# A nanobody against Vibrio cytochrome C biogenesis protein

Target, cytochrome C biogenesis protein from Vibrio: MESQEGYAIVLSTTNDEESRQAIIEALLNEKLAACIQVMPISSYYQWHGEVNCDEESLMIIKILHRHYIEVERVILAHHNYQVPQVVMLPIETGFHEYLQWIQKSSK

Starting nanobody, numbered sequentially along the chain: EVQLVESGGGLVQPGRSLTLSCAASGFTVSKWSMGWYRQAPGKQRELVAAIKGEKTYYADSVKGRFTISRDNAKNSIYLQMNSLRPEDTALYYCAAVNGKTDDYAYWGQGTQVTVSS

In silico complex, binder last:
């Protein structure tokens, strides 16, 4: 059952607490995500030829694979960046009851 | 809506100084990447200076002569241009973007700087 429809995590980052909260609340209230974990991170990238570092929050969003397009749309609607990170990593396998819980928590 | 309004351009003699201002509205400048670009007639637009947080960048052609700064209270950035040369003649643009990028999304209308005897 879970292999037929599949499960995934979506990763997105932001430097703004208000935008983060808006994304979390929208996804949970619309039942597009079962759980969202938040981690403080340091993000390193090239900025005008030099390495820069931003302090951000990483959101780890547990979803049904089939919901990705709608999840992306909701994230983009509330995100504060012009080109935010929104990427999906399919869950190959997991504890059956946990995956079932993702299914039951989703619309 | 995001807006950037440049001011302070004009005609100046070589060796003199000029300060450009860029007033931002619709966002708070403190966390955004902002920069000054210039475009001389017949040339491609080029980055002059950029600021994000406490980090700054300067093109080699302006290092030691130009200084970018930010005033969070006025929601503005500035470009102090000293020891101006005729080759600094260009239309100067303010640019801004949020996030982990230096591909600017918002641009002002530009202010003309002409360095001539």

All structures and binding effects described here were computed, and none was measured.

## The CDR2 and CDR3 loops

The first variant put phenylalanine in place of binder Ile51 and tyrosine in place of Asp102; predicted binding dropped sharply. Ile51 had only grazed target Trp47, whereas Asp102 had lain against target Trp47 and His48 and hydrogen-bonded to the latter's backbone. No reliable complex emerged to show which replacement mattered. The starting design remained the reference, the best so far and the parent of the next variant.

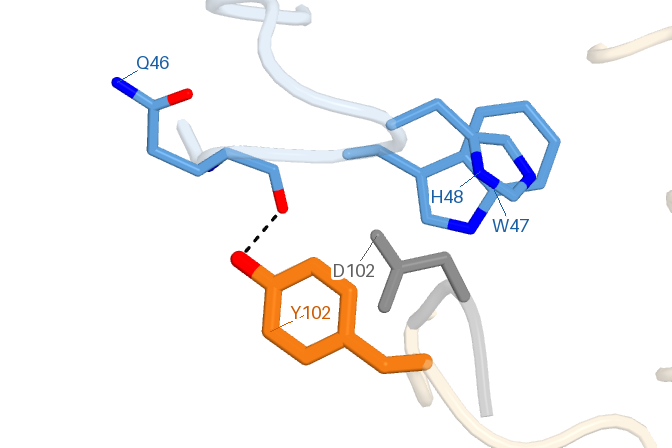
Tyrosine in place of binder Asp102 near target Trp47 and His48, with the old side chain gray, the new one orange and target residues blue. These views use one predicted model apiece and draw its polar contacts as dashes; the text goes by what most predictions agree on, which may be fewer bonds.

With isoleucine in place of binder Val97 and threonine in place of Asn98, modelled affinity fell steeply. Ile97 still touched target Gln82, but Thr98 lost the asparagine's hydrogen bonds to target Asn80 and Gln82, which may have anchored CDR3.

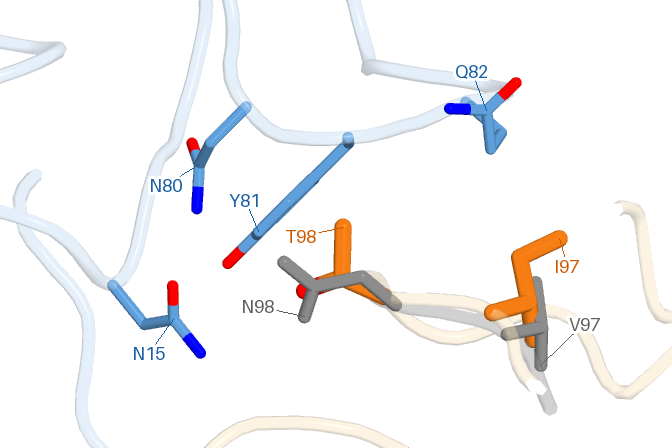
Threonine in place of binder Asn98 and isoleucine in place of Val97, near target Asn80, Tyr81 and Gln82.

The binder received asparagine in place of Ala50 and histidine in place of Lys100, and its predicted grip loosened greatly. Asn50 added a hydrogen bond to target His48. His100, shorter than lysine and mostly uncharged, hydrogen-bonded to target Glu56 but gave up the salt bridge there, along with contacts to target Thr13 and Ser43.

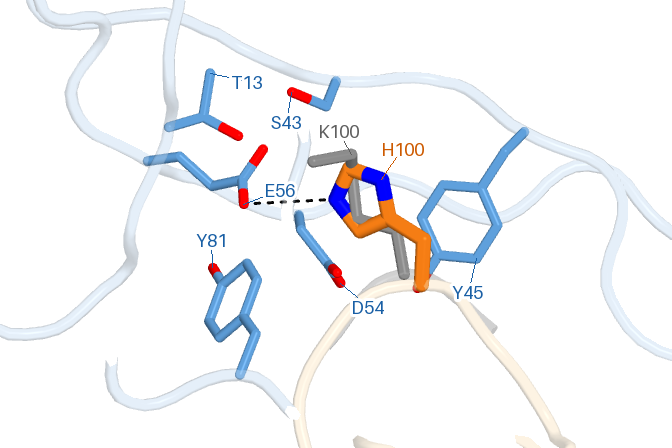
Histidine in place of binder Lys100, near target Thr13, Ser43, Tyr45 and Glu56.

Asparagine in place of binder Gly53 improved predicted binding. Glycine had made no lasting contact, while asparagine hydrogen-bonded to target Asn52, Asp54 and the backbone of Cys53. An amide can both donate and accept hydrogen bonds, which probably suited this polar strand. This variant became the reference.

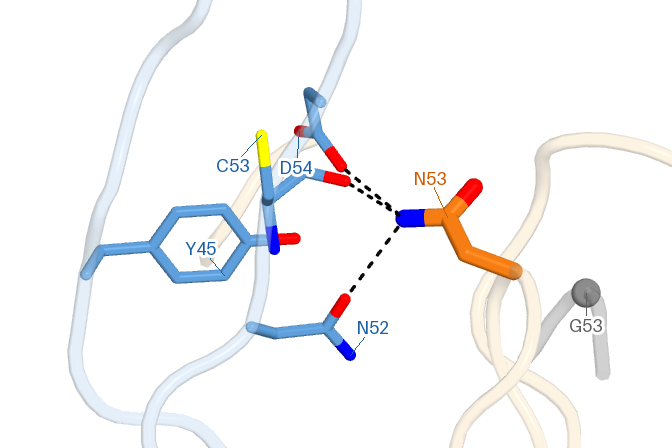
Asparagine in place of binder Gly53, near target Asn52, Cys53 and Asp54.

With asparagine in place of binder Ala105, the modelled interface was about as good as the reference's. Asn105 kept the contact with target Gln82 and added a hydrogen bond, perhaps worth little more than the bonds to water it displaced. It was not carried forward.

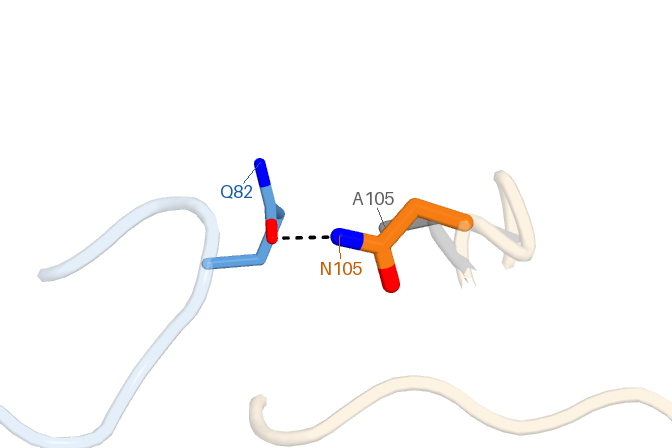
Asparagine in place of binder Ala105, beside target Gln82.

## The target strands around Trp47 and Asp54

Tryptophan in place of binder Lys52 was tried with isoleucine in place of Lys55; computed binding dropped far. Both lysines had rested against target Trp47, and Lys52 had also made a hydrogen bond to target Tyr45 and a salt bridge to Asp54. Tryptophan could not supply that charge, although the variant's placement was too uncertain to establish a cause.

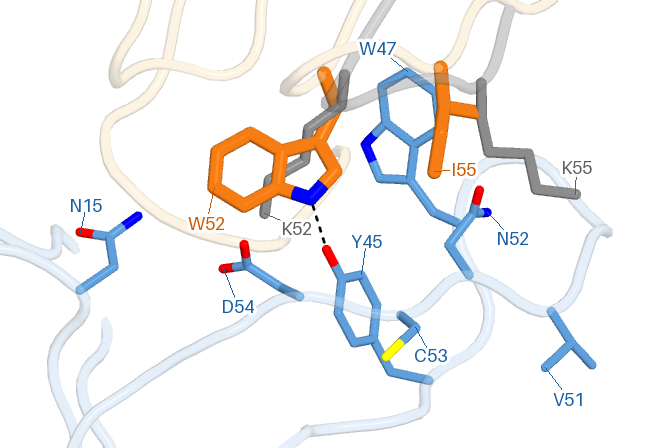
Tryptophan in place of binder Lys52 and isoleucine in place of Lys55, near target Tyr45, Trp47 and Asp54.

Where valine stood in place of binder Lys100, expected affinity fell. Valine touched target Tyr45, Asp54 and Glu56 but could not keep the salt bridges to the two acids. Made alone, this replacement was the cleanest evidence that the patch preferred a long, positive side chain.

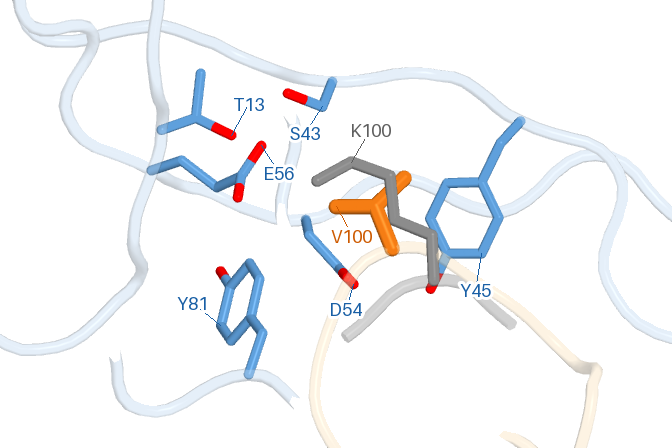
Valine in place of binder Lys100, near target Tyr45, Asp54 and Glu56.

The binder took arginine in place of Lys52, valine in place of Lys55 and glutamate in place of Asp102, and its modelled grip tightened. Arg52 kept the lysine's interactions and added contact with target Asn52, while Val55 picked up target Glu50. Glu102, one carbon longer than aspartate, reached target Trp47 and the backbone of His48. All three entered the new reference, their separate contributions unknown.

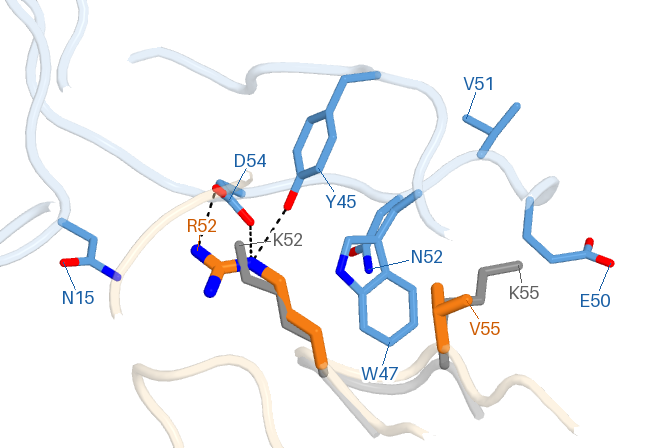
Arginine in place of binder Lys52 and valine in place of Lys55, near target Trp47, Glu50, Asn52 and Asp54.

With glycine in place of binder Asn53, threonine in place of Val97 and aspartate in place of Glu102, the predicted interface was far worse than the reference's. No trustworthy arrangement of the two proteins was found. Removing the Asn53 amide plausibly contributed, given its earlier benefit alone.

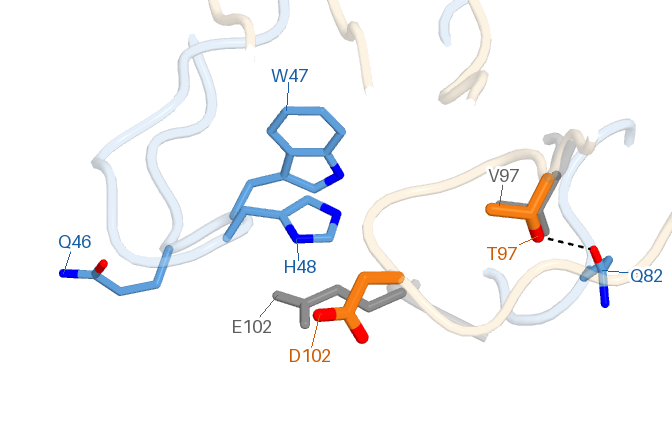
Aspartate in place of binder Glu102 and threonine in place of Val97, near target Trp47, His48 and Gln82.

Tryptophan in place of binder Ser33 was tried with isoleucine in place of Lys100; predicted binding dropped steeply. Ser33 had hydrogen-bonded to target Trp47, and Lys100 had paired with target Asp54 and Glu56. Crowding and lost charge were both possible causes, but there was no dependable structure to inspect.

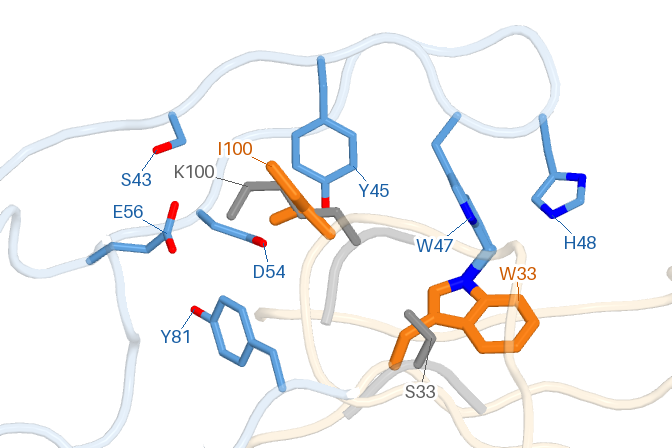
Isoleucine in place of binder Lys100 and tryptophan in place of Ser33, near target Trp47, Asp54 and Glu56.

## The target loops at His48 and Gln82

With isoleucine in place of binder Val55 and threonine in place of Tyr104, computed affinity fell a long way. Ile55 lost contact with target Glu50. Tyr104 had both leaned on target His48 and hydrogen-bonded to it, whereas threonine held no stable contact, presumably because it was too short.

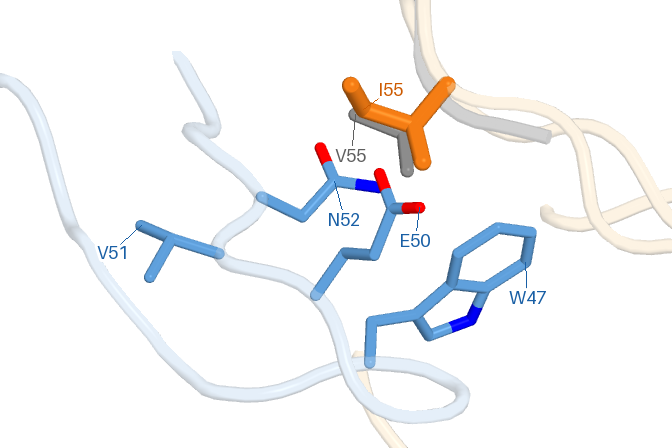
Isoleucine in place of binder Val55, near target Trp47, Glu50 and Asn52.

The binder was given arginine in place of Asn98 and aspartate in place of Glu102, and its expected grip loosened greatly. Arg98 still lay against target Asn80 and Tyr81, but the hydrogen bonds to the target backbone at Asn80 and Gln82 disappeared. Asp102 bonded to target His48 but no longer reached its backbone or Trp47.

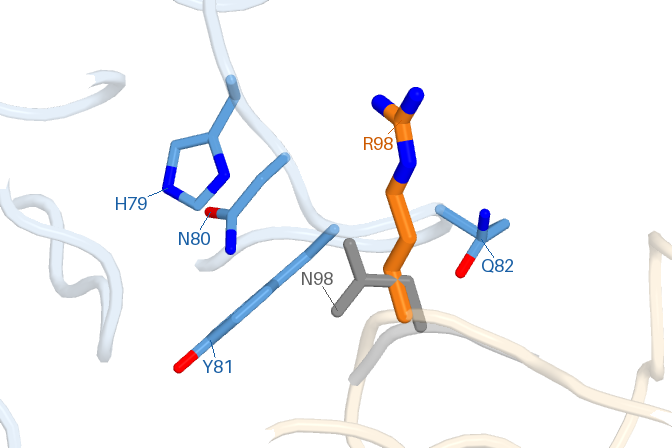
Arginine in place of binder Asn98, near target Asn80, Tyr81 and Gln82.

Valine in place of binder Tyr57, with aspartate in place of Gly99, improved modelled binding. Tyr57 had touched only target His48, while the compact valine also met Trp47 and Glu50. Gly99 had merely brushed target Tyr81, whereas Asp99 settled against Tyr81 and Gln82 and hydrogen-bonded to the target backbone at Gln82 and Val83. Carboxylates are good partners for backbone NH groups, though either replacement could have driven the gain. Both joined the reference.

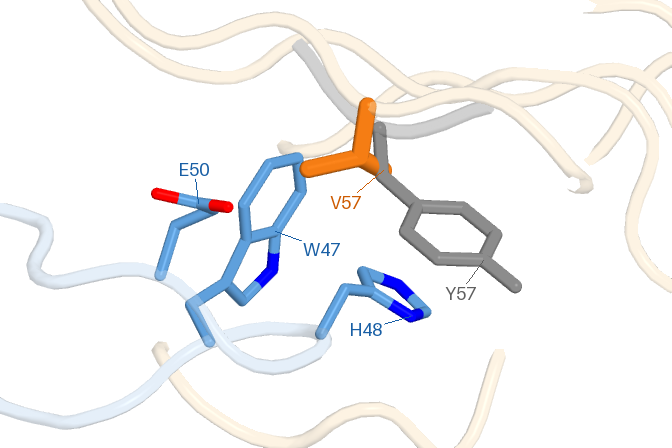
Valine in place of binder Tyr57, near target Trp47, His48 and Glu50.

## The surface around target Tyr45

With glutamine in place of binder Arg52, alanine in place of Val97 and leucine in place of Asp99, the computed interface was much poorer than the reference's. Gln52 made hydrogen bonds but lacked the salt bridge to target Asp54, and Leu99 lost the bonds to the backbone of target Gln82 and Val83. Binder position 97 hardly touched the target before or after.

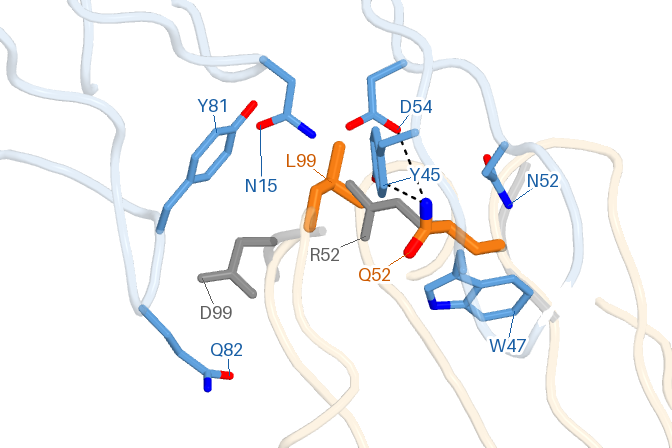
Glutamine in place of binder Arg52 and leucine in place of Asp99, near target Tyr45, Asp54, Tyr81 and Gln82.

Tyrosine in place of binder Lys100 was tried with aspartate in place of Glu102; predicted binding dropped sharply. Tyr100 stayed against target Tyr45 but lost the salt bridges to Asp54 and Glu56, and Asp102 retained only its packing against target His48.

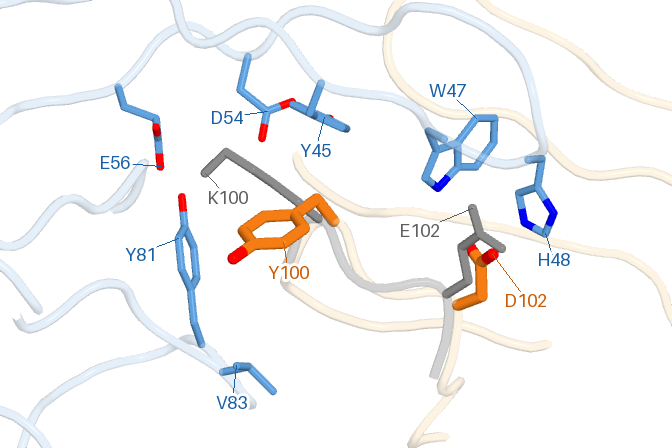
Tyrosine in place of binder Lys100 and aspartate in place of Glu102, near target Tyr45, His48, Asp54 and Glu56.

Where aspartate stood in place of binder Ser33 and phenylalanine in place of Arg52, modelled affinity fell steeply. Asp33 preserved the serine's contacts with target Trp47. Phe52 met target Tyr45 and Trp47 but lost the hydrogen bond to Tyr45 and the salt bridge to Asp54. Neighbouring binder Asn53 also lost its bonds to target Asn52 and Asp54, suggesting that aromatic packing could not substitute for this polar network.

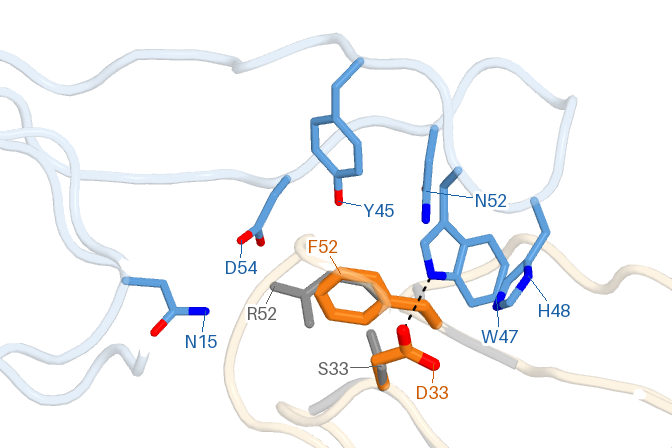
Phenylalanine in place of binder Arg52 and aspartate in place of Ser33, near target Tyr45, Trp47 and Asp54.

The binder received histidine in place of Ser33 and serine in place of Asn53, and its predicted grip became far looser. His33 hydrogen-bonded to target Tyr45 instead of Trp47. Ser53 only grazed target Cys53, apparently too short to reproduce the asparagine's hydrogen bonds.

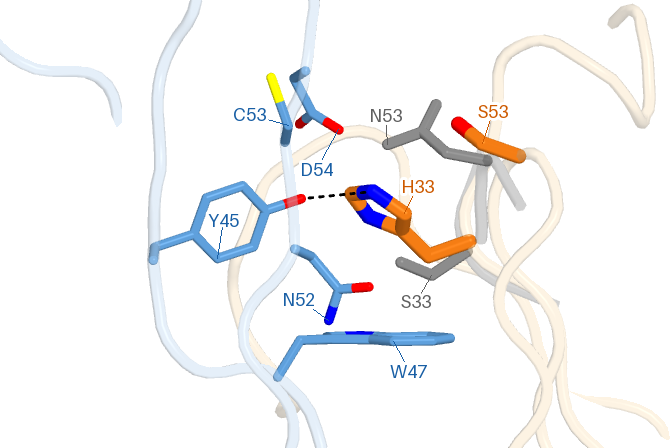
Histidine in place of binder Ser33 and serine in place of Asn53, near target Tyr45, Trp47, Cys53 and Asp54.

## The whole interface

The best design carried Arg52, Asn53, Val55, Val57, Asp99 and Glu102. It was predicted to bind far better than the starting nanobody, and its interface was modelled with confidence.

Its sequence: EVQLVESGGGLVQPGRSLTLSCAASGFTVSKWSMGWYRQAPGKQRELVAAIRNEVTVYADSVKGRFTISRDNAKNSIYLQMNSLRPEDTALYYCAAVNDKTEDYAYWGQGTQVTVSS

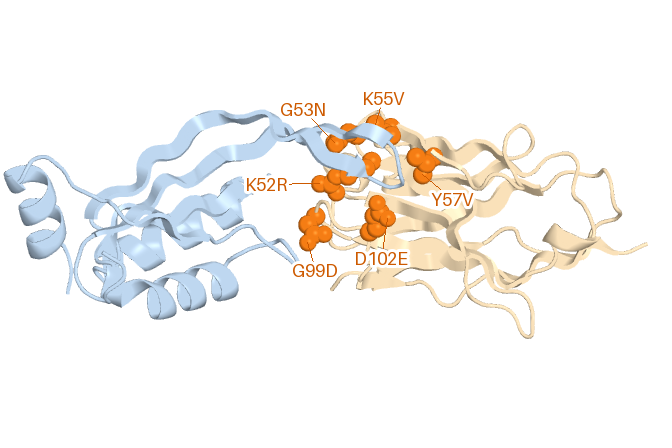
The final complex, with the target pale blue, the binder pale orange and side chains that differ from the start as orange spheres.

The predictions favored long, positive side chains at binder positions 52 and 100, lying beside target Tyr45 and facing the acidic patch of Asp54 and Glu56. They also favored polar groups able to reach the target backbone: binder Asn53 at target Cys53, binder Asn98 and Asp99 along the target loop from Asn80 to Val83, and binder Glu102 at target His48. Around target Trp47 and His48, the preferred binder offered a small Ser33, compact valines at 55 and 57, and the ring of Tyr104. Among these preferences, only Asn53 and Lys100 were supported by single replacements; the rest were inferred from combinations.

With that caution, the predictions argued against removing the charge at binder 52 or 100, adding bulk at 33, shortening 53, 102 or 104, and trading the hydrogen bonds at 98 or 99 for packing alone.